# Designing a nanobody against FliS

The binder covers a mostly helical surface of the flagellar protein FliS from Caulobacterales, where a hydrophobic patch is bordered by charged side chains.

Target sequence: MTTTNARAFGAYAAARNLNQNPRDVLAAVHEELYRAIASAKSAHEAGALDQMCRHAARATQILMVLSTSLDFSSAGPDGAMLRRFYRSLLETITEASRRSIISPSYQKSLDLLQPFCKCLRGKE

Starting nanobody: QVQLVESGGGLVQVGGSLRLSCVVSGSSSSPIFHGWYRQAPGKRREMVADILADDDPNYAGSVKGRFTISRDNAKKTSYLQMNNVKPEDTGVYYCRLWRPGSYWGQGTQVTVSS

Modelled complex:
Amino acid sequence: MTTTNARAFGAYAAARNLNQNPRDVLAAVHEELYRAIASAKSAHEAGALDQMCRHAARATQILMVLSTSLDFSSAGPDGAMLRRFYRSLLETITEASRRSIISPSYQKSLDLLQPFCKCLRGKE
Amino acid sequence: QVQLVESGGGLVQVGGSLRLSCVVSGSSSSPIFHGWYRQAPGKRREMVADILADDDPNYAGSVKGRFTISRDNAKKTSYLQMNNVKPEDTGVYYCRLWRPGSYWGQGTQVTVSS
């Protein structure tokens, strides 16, 4: 989990420095975020709260790295929206992971992320 | 592809009310954000109101308590209800969607007169 996240973020930095496709790196990072949230949801549904907490922590780590590694100021109005989107996801996952009963907020977050991931991989 | 069409602008007296509409076509999915911006002559376009995923509205301080953003998802229409309008509310109002990437309407003029 931590090694996978570190490798994904390392590949992003290397792609930027070596003219690799940073959009594909960002897509992979957001897909990993999607999987972490989905895994947290599944673990929560199963009552496996230790596993849920590990997956939620991975999701929040990815969100924190995205929030600190991206240059939102150079994206104009889109940067402000992206920062607010990540902040909203972070708050939502943190709150959902503190409940004993499964929250609908996991699925809501996944539904917001799916078109985001598609957009990063191309159109659609 | 995705098109946004604003309507409902025009002349309104100070203290009056106006409702702006923005109809979205060419998209089957809900945006992450939808909202309204305005631009007065000689000024930058500024956020008036937006809403994240239909449950997190945000308003500029100058319009809070007077304006209300809402959406009818079945009609794919965003609304901005403007109450108790003031001269500083004069400007061109733009509808915006973000999913990622921004889509903007053409703008509708609102003029507040005494």

Numbering runs sequentially along each chain, without an antibody scheme. Every structure and binding change here is computed, and none is confirmed by measurement.

At the start, binder I32 in the CDR1 loop and W98 and P100 in CDR3 cover the patch around target F85 and F116. In CDR2, binder D50 pairs with target R84. Edited residues always belong to the binder.

## Candidate 1

F33 rests on target M81, D54 has no steady partner, and N58 grazes target R84. If F33->I, D54->N and N58->D were made, would predicted binding suffer?

Result: No, it would improve, and all three edits carry forward. I33 touches target M81 and R84, and D58 brushes target R84 and R87. Binder N54 and D56 gain hydrogen bonds to target S88, while binder A53 leaves target L112. The new bonds may help, but no edit is isolated.

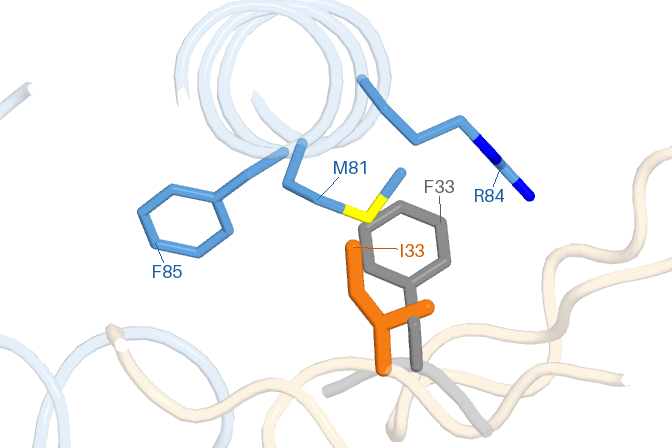
F33->I beside target M81, R84 and F85, with the old side chain gray, the new one orange and target residues blue. Dashes in these pictures mark polar contacts in a single prediction; the discussion ignores those that don't recur across predictions.

## Candidate 2

D50 forms a salt bridge with target R84. True or false: compared with the running best, D50->S changes predicted binding very little.

Result: False; it deteriorates. Serine hydrogen-bonds to target R84 but cannot complement its charge, the likely cost. Binder D56 also loses its bond to target S88.

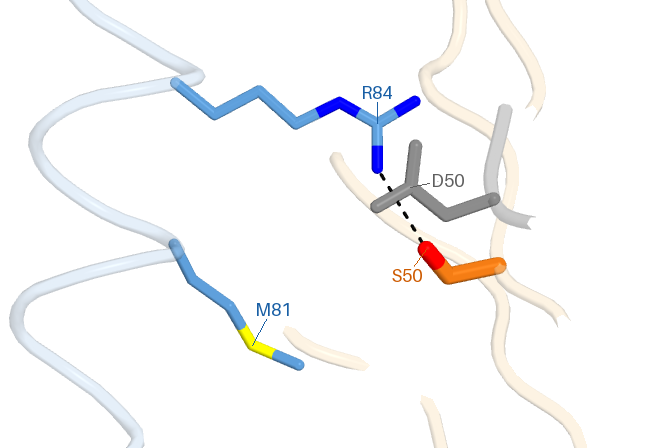
D50->S beside target M81 and R84.

## Candidate 3

D56 bonds to target R84 and S88, and P100 lies against target F116 and C119. True or false: D56->K with P100->D would cost some predicted binding.

Result: True, a great deal. No reliable bound arrangement emerges. Lysine near an arginine and aspartate on a hydrophobic patch are both plausible causes.

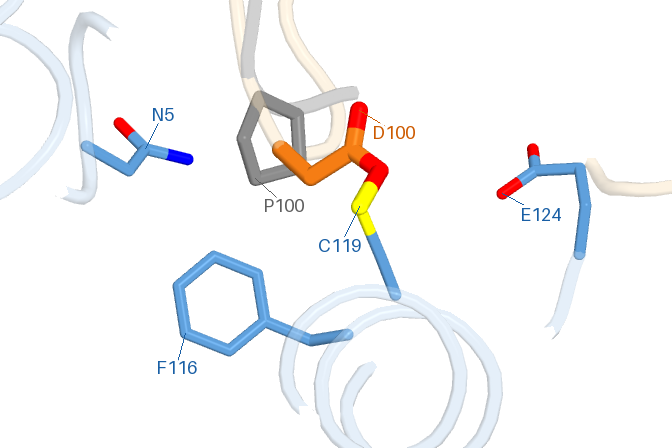
P100->D with target F116, C119 and E124.

## Candidate 4

D58 brushes target R84 and R87, and R96 rests on target M81. Do D58->Q and R96->M reduce predicted binding?

Result: No, it roughly holds, and neither edit is kept. Q58 settles against target R84, M96 stays on target M81, and binder S102 gains a backbone hydrogen bond with target D78. Binder N54 and D56 lose their bonds to target S88, perhaps cancelling the gains.

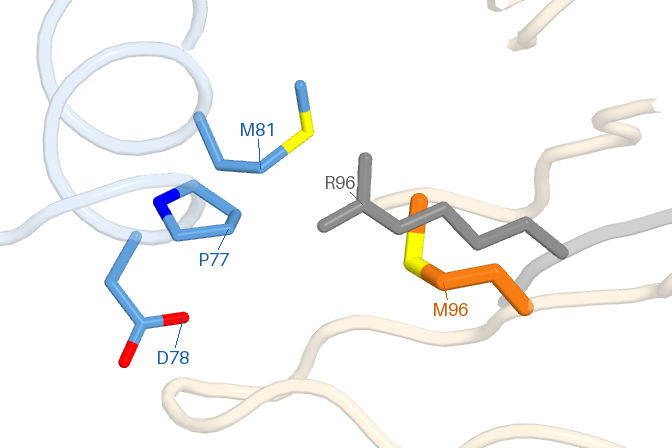
R96->M beside target P77, D78 and M81.

## Candidate 5

S29 and R99 only graze target E124. Do S29->D and R99->Y make this a better binder in the model?

Result: No, it is about the same, and the running best stands. Neither new residue touches the target steadily, so little contact seems to be at stake.

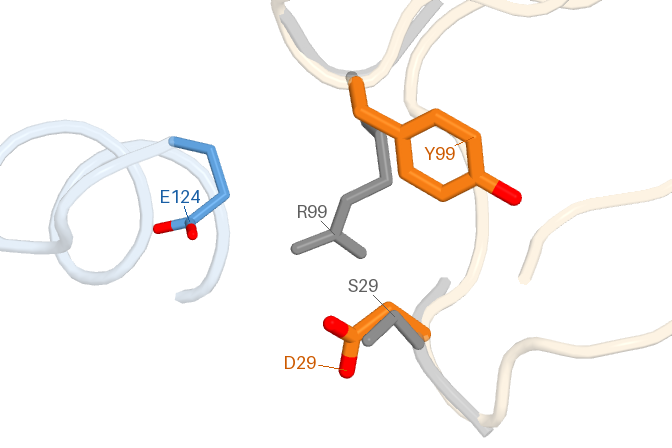
S29->D and R99->Y with target E124.

## Candidate 6

S29 skims target E124, and R96 lies on target M81. How do S29->F and R96->M alter the predicted interaction?

Result: It is enhanced, and both edits carry forward. F29 has no steady partner and M96 still meets target M81, so the contacts do not explain the gain.

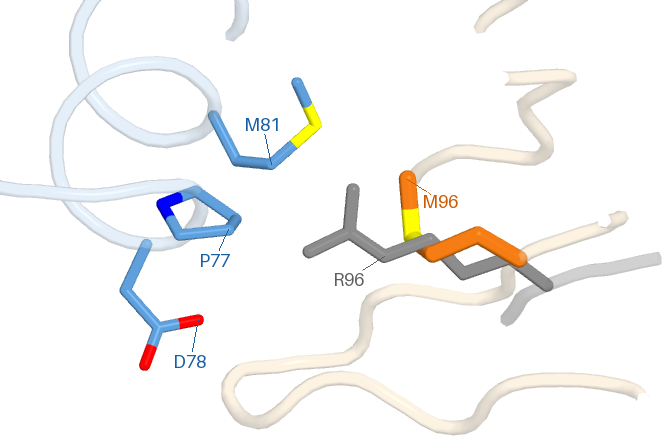
R96->M near target P77, D78 and M81.

## Candidate 7

N54 now rests on target L112, and D58 forms a salt bridge with target R87. If N54->M and D58->Y were made, would predicted binding suffer?

Result: Yes, severely. The binder cannot be placed with confidence. Larger, less polar side chains may fit poorly here, and tyrosine gives up the charge pairing.

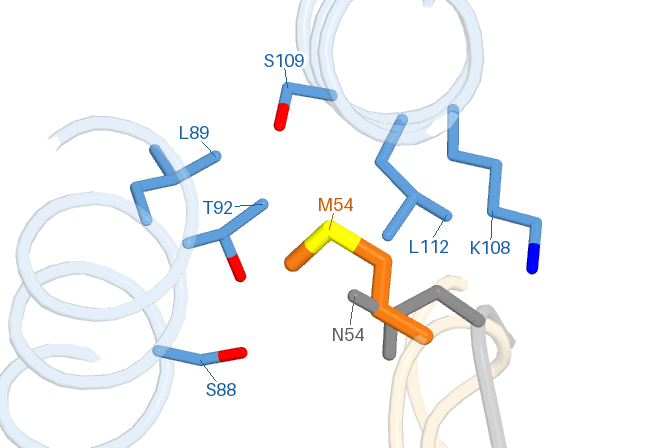
N54->M with target S88, T92, K108 and L112.

## Candidate 8

I32 sits against target F85 and F116. True or false: compared with the running best, I32->V changes predicted binding very little.

Result: False; it improves, and the edit is kept. V32 retains both partners and adds target P115. Binder L52 and A53 reach target L112, and binder N54 reaches target K108. Removing one carbon may let the neighbouring loop settle closer.

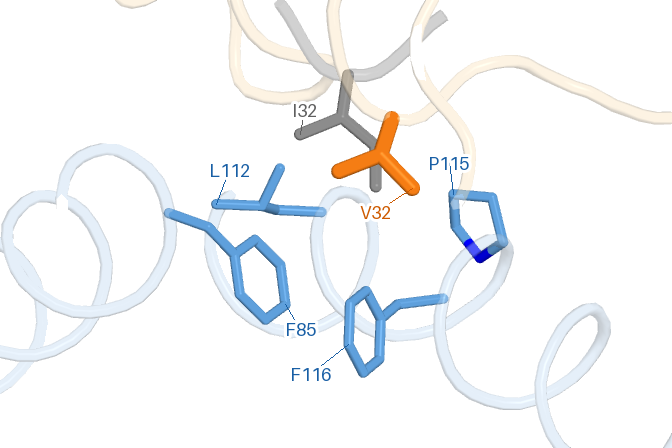
I32->V among target F85, L112, P115 and F116.

## Candidate 9

D58 now only brushes target R84, and G101 makes a backbone hydrogen bond with target D78. True or false: D58->E with G101->S would cost some predicted binding.

Result: True. E58 forms salt bridges with target R84 and R87, but S101 loses the backbone bond and binder N54 loses its bond to target S88. Those losses may outweigh the added charge pairs.

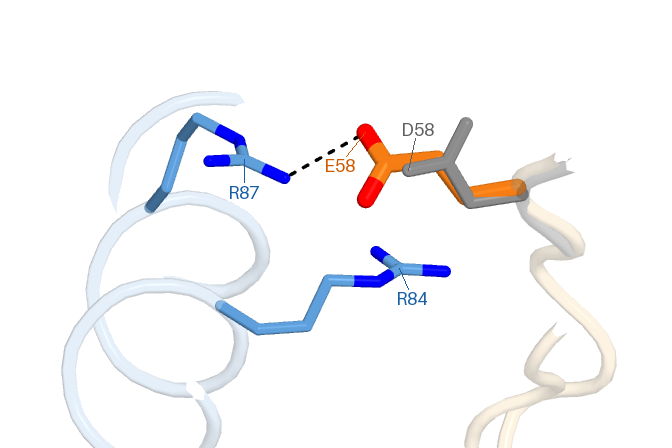
D58->E beside target R84 and R87.

## Candidate 10

L52 lies against target R84 and L112, while S28 grazes target E124 and D58 grazes target R84. Do S28->F, L52->I and D58->F reduce predicted binding?

Result: Yes, sharply. No dependable complex is modelled. Altered branching at position 52 or aromatic bulk could be responsible, but the effects cannot be separated.

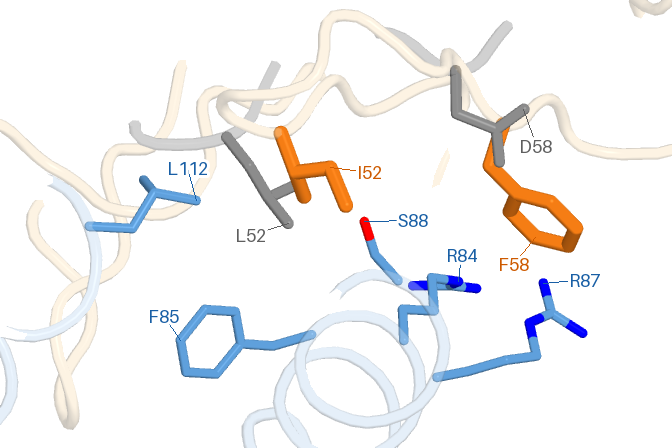
L52->I and D58->F with target R84, R87 and L112.

## Candidate 11

R99 now touches target C119 and forms a salt bridge with target E124, while P100 covers target F116 and C119. Do R99->W and P100->G make a better binder in the model?

Result: No, a much worse one. Both new residues merely skim the patch, and binder G101 loses its bond to target D78. Losing the charge pair and proline's rigid ring probably loosens CDR3.

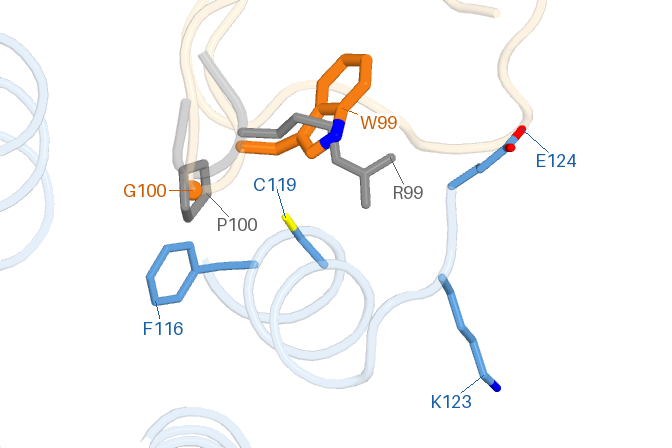
R99->W and P100->G with target F116, C119 and E124.

## Candidate 12

L52 touches target R84 and L112, D56 bonds to target R84 and S88, and P100 covers target F116 and C119. How do L52->Q, D56->Q and P100->F alter the predicted interaction?

Result: It is greatly diminished. Q52 makes only glancing contact and Q56 has no steady partner. F100 meets target F85 and F116, while binder W98 loses F116. Both a looser CDR2 and crowding in CDR3 may contribute.

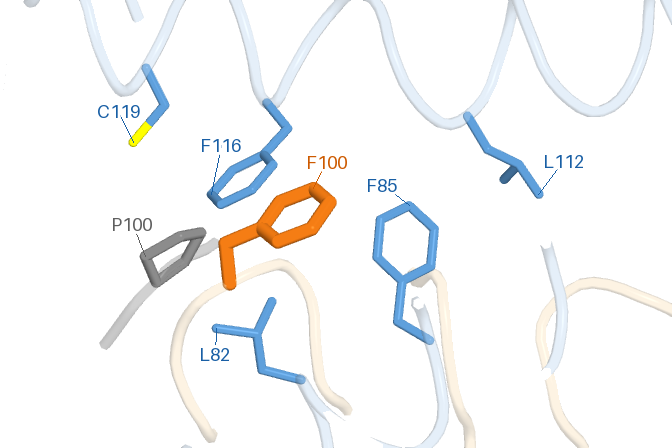
P100->F among target F85, F116 and C119.

## Candidate 13

D50 pairs with target R84, and R99 with target E124. If D50->N and R99->N were made, would predicted binding suffer?

Result: Yes, heavily. N50 hydrogen-bonds to target R84, and N99 only brushes target P115, F116 and C119. Both salt bridges disappear, the likely cause, and binder A53 and N54 lose contacts too.

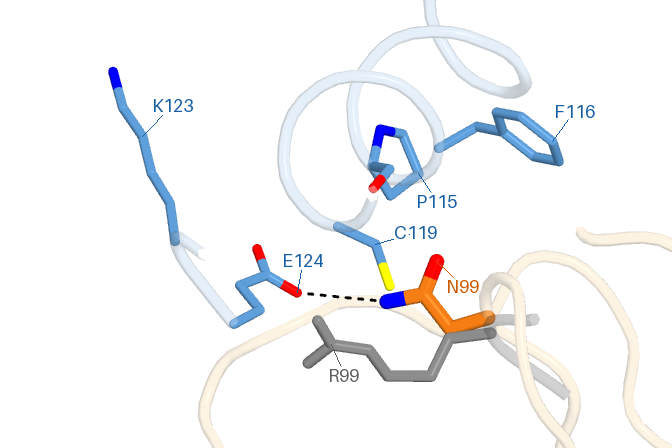
R99->N with target P115, F116, C119 and E124.

## Candidate 14

R99 meets target C119 and E124, and P100 meets target F116 and C119. True or false: R99->I with P100->W changes predicted binding very little.

Result: False; it deteriorates greatly. I99 touches target P115 and C119, and W100 extends to target N5, F9, L26 and L120. The wider contact apparently fails to repay the lost salt bridge and hydrogen bonds to target S88 and from binder G101.

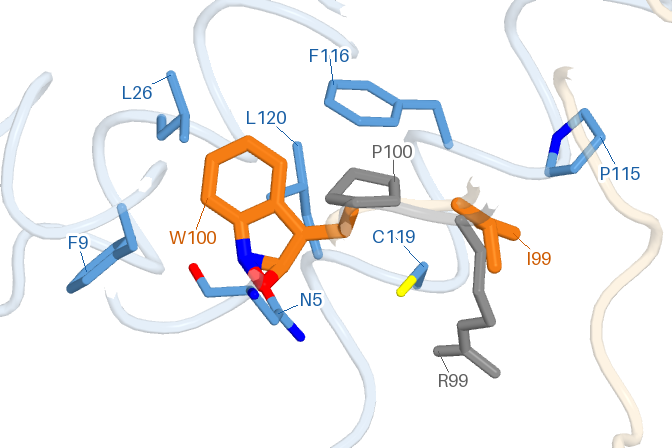
R99->I and P100->W among target F9, L26, P115, F116 and C119.

## Candidate 15

L52 rests on target R84 and L112, and P100 on target F116 and C119. True or false: L52->N with P100->F would cost some predicted binding.

Result: True, and the loss is large. N52 bonds to target S88 and F100 meets target F85 and F116, but the binder shifts and its N54 loses target S88, K108 and L112. The new side chains may be unable to support the previous seating.

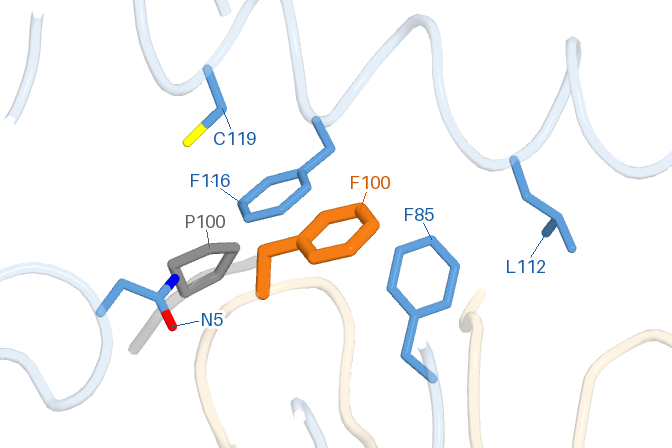
P100->F with target N5, F85 and F116.

## Candidate 16

A53 sits against target L112. Does A53->L reduce predicted binding?

Result: Yes, it does. L53 keeps the same partner and binder W98 gains target F85, but binder G101 loses its bond to target D78. The extra bulk may nudge the binder out of register.

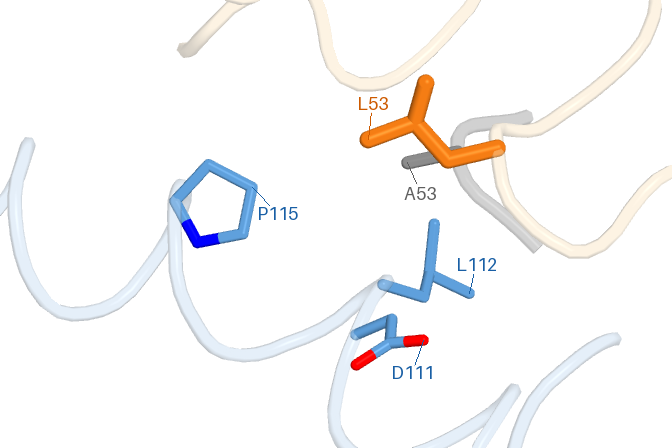
A53->L beside target D111, L112 and P115.

## What this target wants

The overall best is candidate 8, carrying F33->I, D54->N, N58->D, S29->F, R96->M and I32->V. It is predicted to bind far better than the start, with moderate confidence in the modelled interface.

Final sequence: QVQLVESGGGLVQVGGSLRLSCVVSGSSFSPVIHGWYRQAPGKRREMVADILANDDPDYAGSVKGRFTISRDNAKKTSYLQMNNVKPEDTGVYYCMLWRPGSYWGQGTQVTVSS

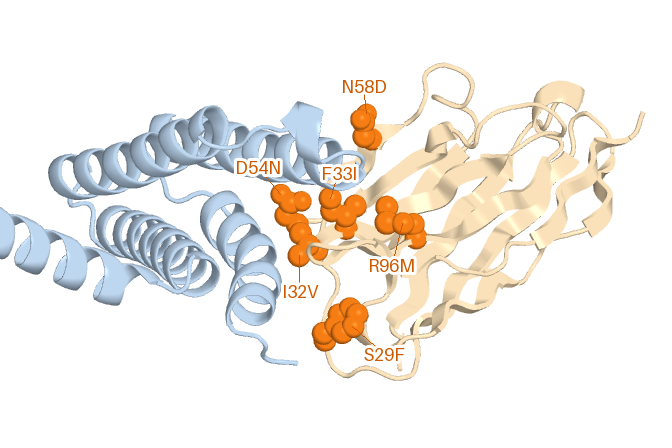
The final complex, with the target pale blue, the binder pale orange and side chains that differ from the start as orange spheres.

The predictions favor a closely fitted hydrophobic centre. Binder W98 covers target M81, L82 and F116, accompanied by compact side chains: valine at binder position 32, alanine at 53 and proline at 100. Binder I33 and L52 extend the packing to target M81 and L112.

Around that centre, they favor acidic residues at binder positions 50 and 56 facing target R84, and arginine at 99 facing target E124, although an earlier design tolerates tyrosine there. Hydrogen bonds join binder N54 and D56 to target S88, and binder W98 and G101 to target D78.

The predictions disfavor removing the charge at binder position 50 or enlarging position 53. Every candidate that replaces P100 or L52, or puts an aromatic ring at 58, also fares far worse, though always alongside other edits. Extra contacts appear to be a poor trade when they disturb the existing salt bridges and hydrogen bonds.